# An antibody Fv against a DUF5348 domain-containing protein

A phenylalanine in a target loop, ringed by antibody side chains, is the landmark of this site on the DUF5348 domain-containing protein from Clostridium porci. Every structure and binding outcome here comes from computation, not experiment.

Target sequence: MEVQKALTELTFFKKEIEEEILKLQELTYTKDERFLYSNITFIKSDLEYIAESIDYLNKPIVQTGYLHTEDGHIYIDDFLLQAGDCIEVFIDNEWVSVDIFYVRGQLQAEFLTSHLEEGTIPSRIRMTTEEFSLRQ

Starting Fv: VH: EVQLQESGPGLVKPSETLSLTCTVSGDSIRNYYWNWIRQPPGRALEWMGYINYNGLTQYSLSLRSRITISRDTSKNQYSLRLSSVTAADTAMYYCALSDQLRRVLAYWGQGTTVTVSS VL: DIVLTQSPSSLSASVGDRVTITCRASESIIRRSRNYLHWFQQKPGKAPKLLIYLASALQSGVPSRFSGSGSGTDFTLTISSLQPEDFATYYCQQGIGGDWTFGQGTKLEIK

A model of the two together, with the target as the first chain:
Amino acid sequence: MEVQKALTELTFFKKEIEEEILKLQELTYTKDERFLYSNITFIKSDLEYIAESIDYLNKPIVQTGYLHTEDGHIYIDDFLLQAGDCIEVFIDNEWVSVDIFYVRGQLQAEFLTSHLEEGTIPSRIRMTTEEFSLRQ
Amino acid sequence: EVQLQESGPGLVKPSETLSLTCTVSGDSIRNYYWNWIRQPPGRALEWMGYINYNGLTQYSLSLRSRITISRDTSKNQYSLRLSSVTAADTAMYYCALSDQLRRVLAYWGQGTTVTVSS
Amino acid sequence: DIVLTQSPSSLSASVGDRVTITCRASESIIRRSRNYLHWFQQKPGKAPKLLIYLASALQSGVPSRFSGSGSGTDFTLTISSLQPEDFATYYCQQGIGGDWTFGQGTKLEIK
Repeated sequence: MEVQKALTELTFFKKEIEEEILKLQELTYTKDERFLYSNITFIKSDLEYIAESIDYLNKPIVQTGYLHTEDGHIYIDDFLLQAGDCIEVFIDNEWVSVDIFYVRGQLQAEFLTSHLEEGTIPSRIRMTTEEFSLRQ
Repeated sequence: EVQLQESGPGLVKPSETLSLTCTVSGDSIRNYYWNWIRQPPGRALEWMGYINYNGLTQYSLSLRSRITISRDTSKNQYSLRLSSVTAADTAMYYCALSDQLRRVLAYWGQGTTVTVSS
Repeated sequence: DIVLTQSPSSLSASVGDRVTITCRASESIIRRSRNYLHWFQQKPGKAPKLLIYLASALQSGVPSRFSGSGSGTDFTLTISSLQPEDFATYYCQQGIGGDWTFGQGTKLEIK
């Protein structure tokens, strides 16, 4: 199966996942059902994360370029990054997810503390059209 | 079931390097982020850093200049090196696993005490 | 650093009491619609034990008298009816980005 077809099929399956999540919001249980309740709650959390992951993979790549810092800011070429962004960087011949976050008032990129100044790391960011419009 | 065990010297001299190993059983080291956490006596927990399945590391800012985390996938082990130790590095040291999905420290070792003293 | 401030720092209570512990983050810890805030119990000489993850989800094997709530910056751990085994120190932990932090802890003692 081609990976794009697999993503399409997972995207349809996500709708069933979201329906199950809704059903699981109002669970009742007896004392004898505590183990089952706890495990179903754990499964619900996993389903929510799976749905989020499928949504992430469906976001278009809206910016590609090189990751660099300027005046305490982090950019992919001329696109300004914010804390909470998730980007993809190409290191050691593979794409790796990297979180953007603050440490002591300075913006950082996960895993890349010593490499940001070089400006040599290919990078890209995925966003919906709506998310991207708000960043322009 | 995943089990973790810390090992290494319990006593380290000032200015030397603290070195600990975490041995993992029950699962492959590949599927988790592998963390080190410490707790000085009577004090709060302090996250030190992690290594991911690709061998990439992330360290706390306060320790970044002194810490190295590495892994040996052939032995299901990962290690901590902390250089130039002082009495302030005396603590209980834990290894712990977190997953990428929940970003939570779900599995902990028993801990090992390291004392920095002449 | 995201600073997590727990209240109270210590607490005395009796078996059967309802106990509430709060954790306040210096900035929002919501990412992708999830609160990456977790609660741990630690007894002397033991490793921390996960109680609650993602603010409100109960970890497998944890009694239902433990519950978590809150969003954004303000979070609460509740124990609805204290048992003798619940006297311990409790920590919150945030797991966003690559700079994970713990609260200073709340010591729960028998009255």

Numbering is sequential along each chain. The landmark, target Phe111, starts out against VH Tyr33, Tyr50, Asn52, Leu56 and Gln58. VL reaches the neighbouring strands and a helical face carrying target Phe42 and Tyr49.

## CDR-L1 and the acidic surface

Round 1. Engineered into the starting design, the VL R31K mutation is predicted to preserve binding. Arg31 only grazes target Gly84, whereas lysine forms a salt bridge with target Asp99. The pose shifts, however: VL Arg34 trades target Glu52 for Asp46, and VL Asp99 leaves target Val103. These changes may cancel out, and the starting design remains the running best.

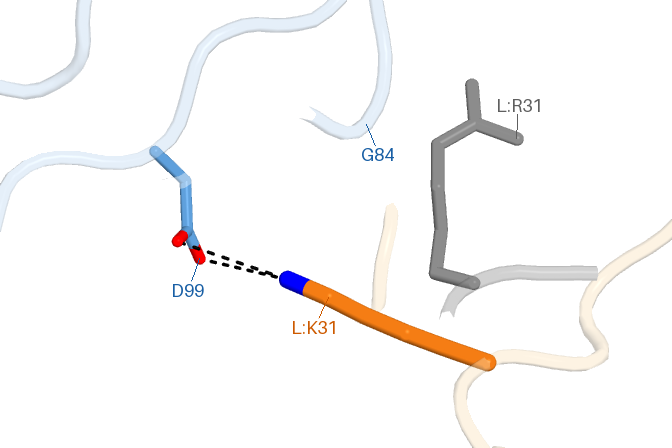
VL R31K near target Gly84 and Asp99, with the old side chain gray, the new one orange and target residues blue. Only one of the repeated predictions is pictured each time, with dashes for its possible hydrogen bonds; the text follows the consensus of the predictions, so the two can differ.

Round 2. When VL R32H is introduced into the running best, predicted binding is weakened. Arg32 lies lightly against target Glu52, Tyr56 and Cys86, and the histidine variant cannot be placed reliably. Such faint contacts explain little, though arginine's reach and charge may suit this acidic surface. Arg32 stays.

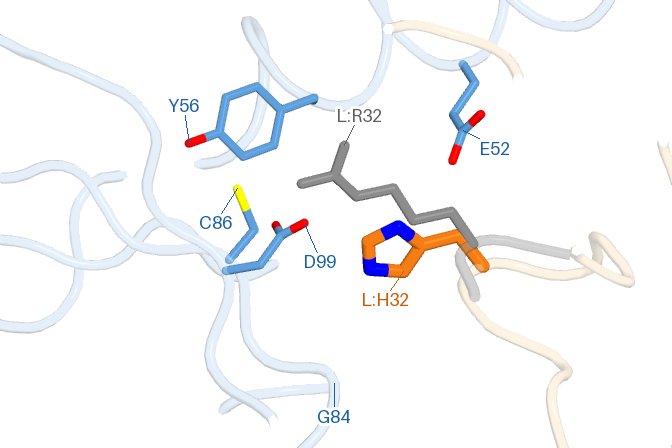
VL R32H, overlaid on the earlier pose, near target Glu52, Tyr56 and Cys86.

## The Phe111 loop and adjoining strands

Round 3. With VH Y50H, VL G98T and VL D99G, the binder is expected to grip the target worse. VH Tyr50 hydrogen-bonds to target Glu110 and packs against Phe111. In CDR-L3, Gly98 brushes target Phe101 and Asp99 rests on target Val103. The variant has no dependable pose to show which change matters, and all three are dropped.

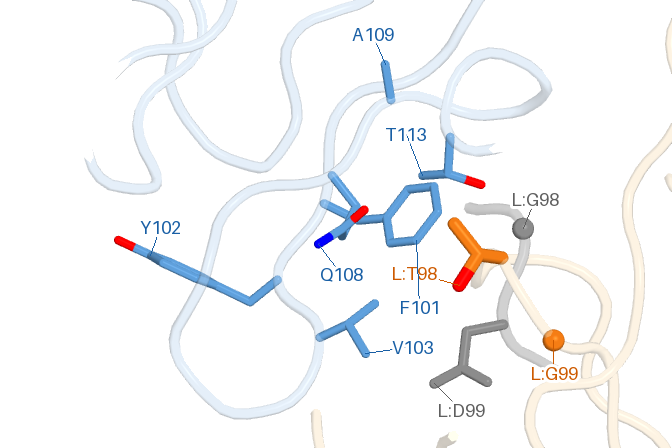
VL G98T and D99G near target Phe101 and Val103.

Round 4. Engineered into the running best, VH L56V, VH L101M and VL G97K loosen predicted binding. VH Leu56 nestles among target Ile91, Val96 and Phe111, VH Leu101 meets target Tyr49, and VL Gly97 skims target Asp99 and Phe101. Valine may fit the hydrophobic patch poorly, but the pose is uncertain and the mutations are not separated. None is kept.

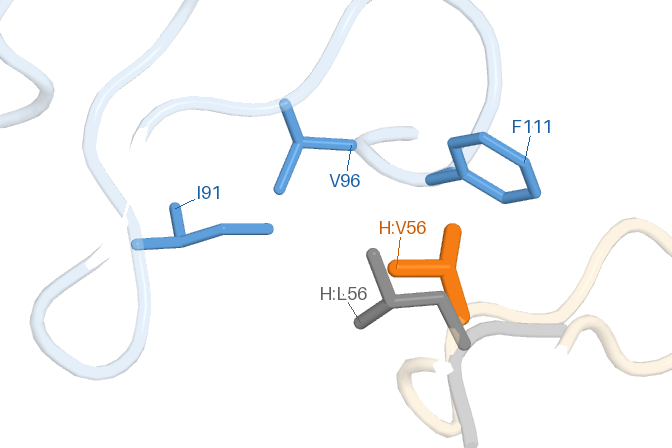
VH L56V, overlaid on the earlier pose, beside target Ile91, Val96 and Phe111.

Round 5. When VH N54E, VH Q58E and VL R34N are introduced, modelled binding is weakened. VH Asn54 lies near target Glu94, and VH Gln58 hydrogen-bonds to the target Phe111 backbone. VL Arg34 bonds to the target Ser45 backbone, lies along Glu48 and Tyr49, and pairs with Glu52. No reliable pose emerges, plausibly because all three changes make the binder more negative against an acidic site. The set is discarded.

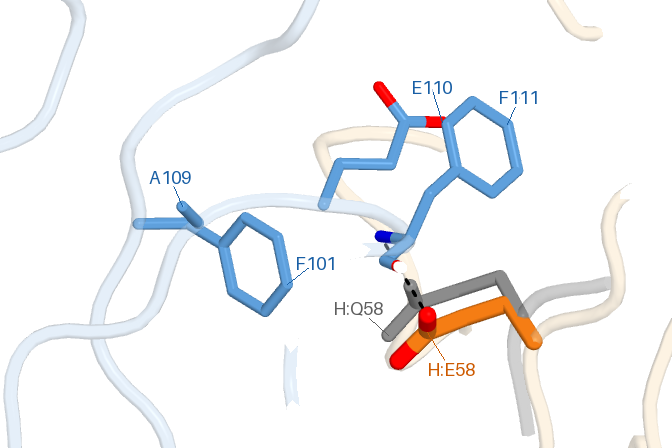
VH Q58E beside target Glu110 and Phe111.

Round 6. With VH Y50H alone, the predicted grip is worse. The variant again lacks a trustworthy pose, so this mutation could by itself account for round 3. Histidine is probably too short to reach target Glu110 while covering Phe111. Tyr50 stays.

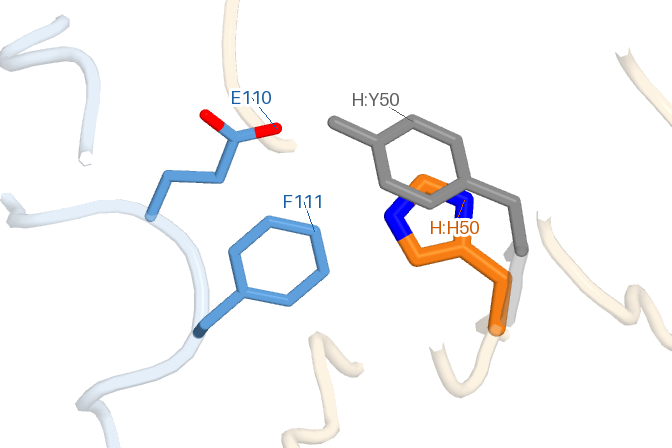
VH Y50H beside target Glu110 and Phe111.

Round 7. Engineered into the running best, the VL G97N mutation tightens predicted binding. Asparagine packs against target Phe101, which glycine hardly reaches, suggesting room for a modest side chain. VL Arg31 also gains a salt bridge to target Asp99, while VL Arg34 loses its bridge to Glu52. This becomes the running best.

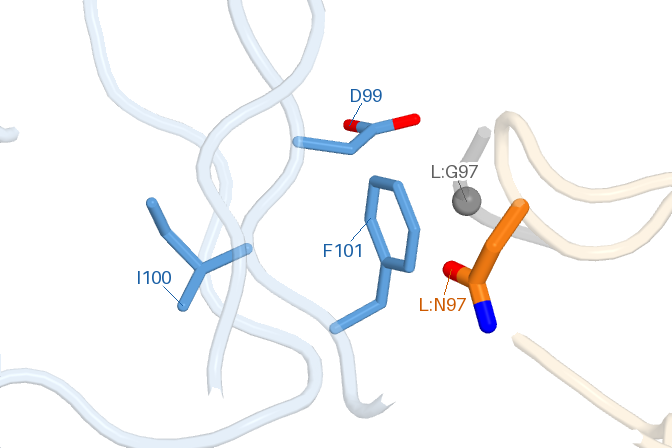
VL G97N beside target Asp99 and Phe101.

## CDR-H2 and CDR-L2, on either flank

Round 8. When VH N54Q, VL R31K and VL A57G are introduced, computed binding is improved. VH Asn54, by now hydrogen-bonded to target Glu94, gives way to a longer glutamine that reaches the Ile91 backbone, and VH Arg30 pairs with Glu94. VL Lys31 keeps the bridge to target Asp99 but loses arginine's bond to the Gly84 backbone. At VL position 57, a faint contact moves from target Thr41 to Phe42.

Elsewhere, VL Arg32 settles on target Tyr49, VH loses some packing on target Val96, Tyr49 and Phe42, and VL Arg18 approaches the like charge of target Arg34. All three mutations carry forward, with no way to apportion credit.

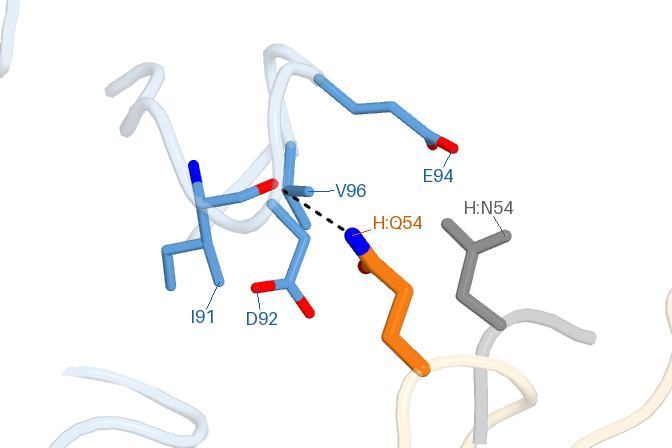
VH N54Q among target Ile91, Asp92, Glu94 and Val96.

Round 9. With VL G57S, the binder is predicted to grip worse. Both residues merely brush target Phe42, so the local contact offers no explanation. Farther off, VH Arg30 loses target Glu94, and VH Gln54 switches to it from the Ile91 backbone. Glycine may permit a better overall seating, and it stays.

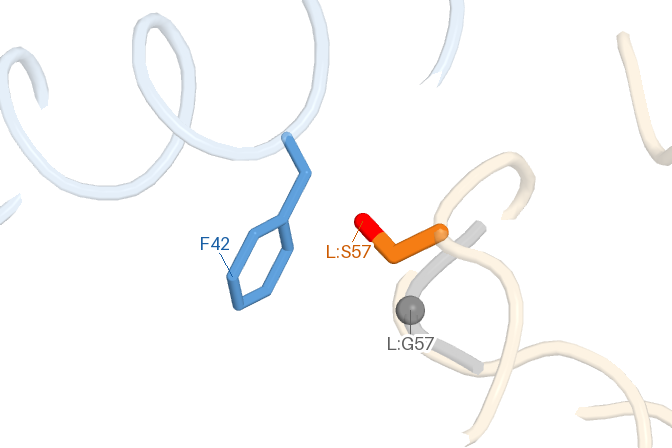
VL G57S near target Phe42.

Round 10. Engineered into the running best, VH R30N, VH Y50F and VL L54G sharply loosen predicted binding. VH Asn30 gives up the salt bridge to target Glu94, and VL Gly54 loses a light touch on Phe42. VH Phe50 still meets target Phe111 but has no hydroxyl for Glu110, and VH Asn52 and Gln58 stop packing on Phe111. The lost polar anchors are likely contributors, though neither is isolated. The set is discarded.

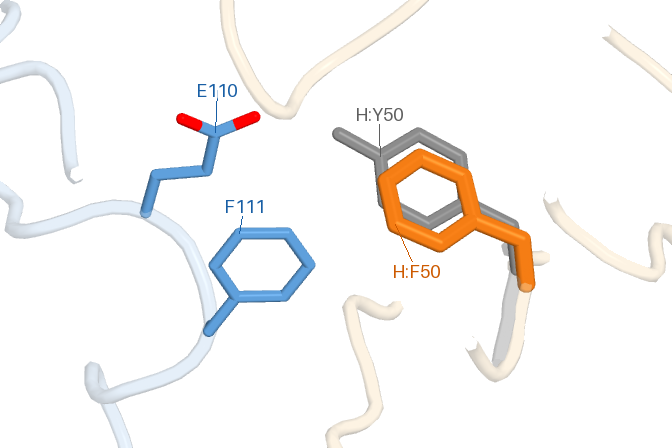
VH Y50F beside target Glu110 and Phe111.

Round 11. When VH L56I is introduced, predicted binding is greatly weakened. Leucine packs against target Ile91 and Phe111, while its isomer yields no credible pose. Isoleucine, like the valine of round 4, branches next to the backbone, so shape appears to matter beyond hydrophobicity. Leu56 stays.

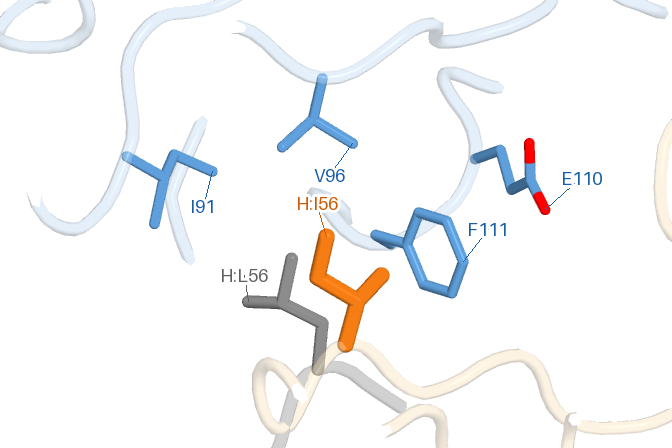
VH L56I, overlaid on the earlier pose, beside target Ile91 and Phe111.

Round 12. With VL S56G, the modelled grip is better. Serine and glycine both graze target Phe42, leaving the gain unexplained by contacts. As at neighbouring position 57, less bulk or more backbone freedom may help. This becomes the running best.

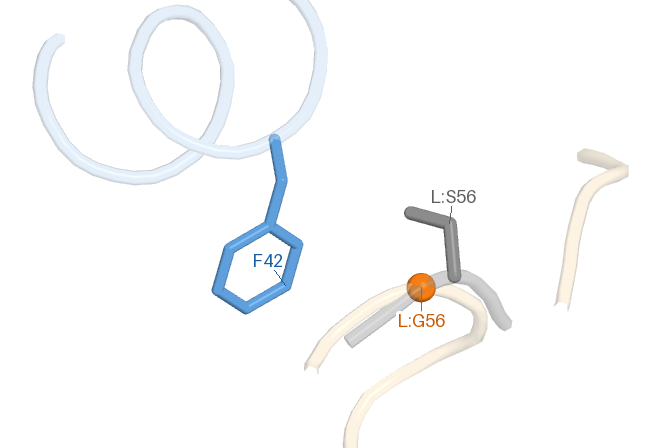
VL S56G near target Phe42.

Round 13. Engineered into the running best, VH Y50F, VH L56Y and VL D99T loosen predicted binding by a large margin. VH Tyr56 keeps target Ile91 and Phe111 and extends to Leu112 and His115. However, VH Phe50 loses the bond to target Glu110 and scarcely meets Phe111, VH Tyr33 and Asn52 come off that ring, and VL Thr99 leaves target Val103. New contacts, including a VH Arg103 bridge to target Glu110, apparently cannot offset the disrupted cluster. None of the three is kept.

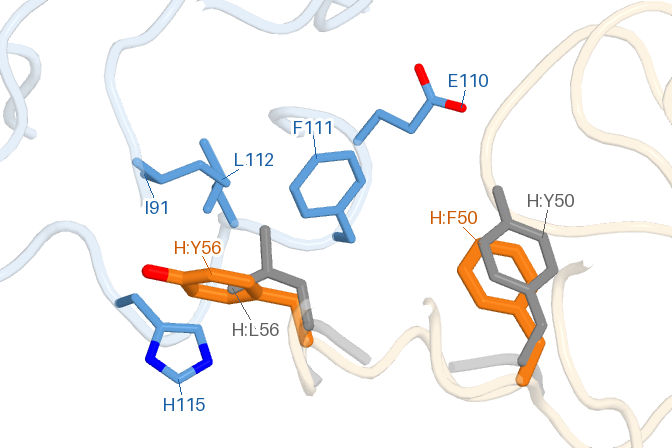
VH L56Y and Y50F around target Ile91, Glu110, Phe111, Leu112 and His115.

## The helical face around Tyr49

Round 14. When VH L101D, VL I29L and VL I30Y are introduced, predicted binding is improved. In CDR-H3, aspartate hydrogen-bonds to target Tyr49, which leucine by now only skims. Neither VL position makes a lasting target contact before or after. VH Arg103 gains a bridge to target Glu110, while VL Arg32 leaves Glu52, Ser53 and Tyr56. The new hydrogen bond is a plausible cause, but indirect CDR-L1 effects remain possible. All three carry forward.

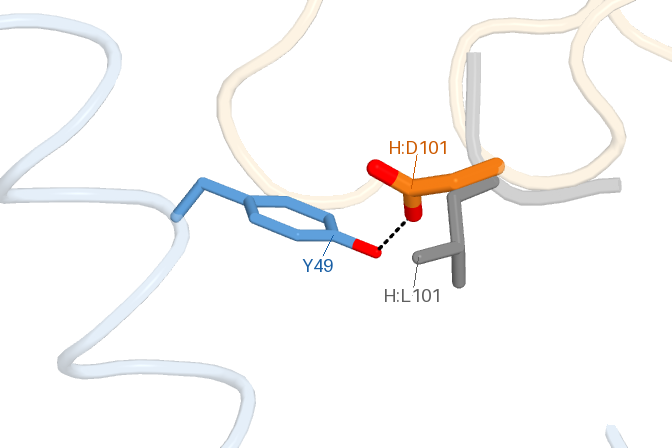
VH L101D beside target Tyr49.

Round 15. With VH N52V, VL R32V and VL D99N, the binder is expected to grip worse. The replacements keep their respective contacts with target Phe111, Tyr49 and Val103, and VL Val32 adds Glu52. Yet VH Tyr53, Gln54 and Arg103 lose their polar links to target Glu94, the Ile91 backbone and Glu110. Those losses may outweigh the added packing, and the running best stands.

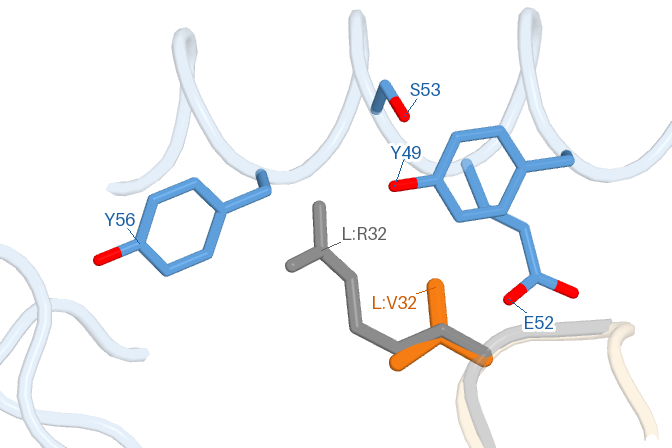
VL R32V beside target Tyr49, Glu52, Ser53 and Tyr56.

## What this target wants

The best design overall comes from round 14, with a confidently modelled interface and predicted binding far better than at the start. It carries VH N54Q and L101D, and VL I29L, I30Y, R31K, S56G, A57G and G97N.

Final Fv: VH: EVQLQESGPGLVKPSETLSLTCTVSGDSIRNYYWNWIRQPPGRALEWMGYINYQGLTQYSLSLRSRITISRDTSKNQYSLRLSSVTAADTAMYYCALSDQDRRVLAYWGQGTTVTVSS VL: DIVLTQSPSSLSASVGDRVTITCRASESLYKRSRNYLHWFQQKPGKAPKLLIYLAGGLQSGVPSRFSGSGSGTDFTLTISSLQPEDFATYYCQQGINGDWTFGQGTKLEIK

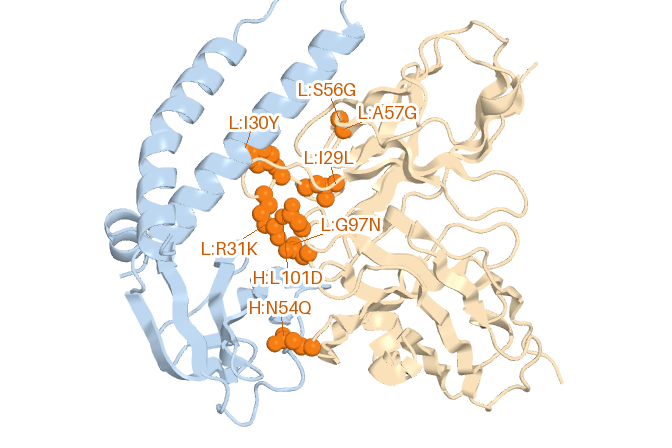
The final complex, with the target pale blue, the binder pale orange and side chains that differ from the start as orange spheres.

The predictions favor an intact cluster around target Phe111: VH Tyr33, Asn52 and Gln58, with Tyr50 also bonding to target Glu110 and Leu56 also covering target Ile91. They favor basic side chains opposite the target's acids, with VH Arg30 at Glu94, VH Arg103 at Glu110 and VL Lys31 or Arg31 at Asp99.

Single mutations support asparagine at VL 97 against target Phe101 and glycines at VL 56 and 57 near target Phe42. Hydrogen bonds from VH Gln54 to the target Ile91 backbone and from VH Asp101 to target Tyr49 are supported only in combination with other changes.

The predictions argue against histidine at VH 50 or VL 32, isoleucine at VH 56 and serine at VL 57. On evidence from grouped mutations, they also disfavor removing the VH Tyr50 hydroxyl, putting valine or tyrosine at VH 56, replacing VL Asp99, and adding glutamates to CDR-H2 while giving up VL Arg34.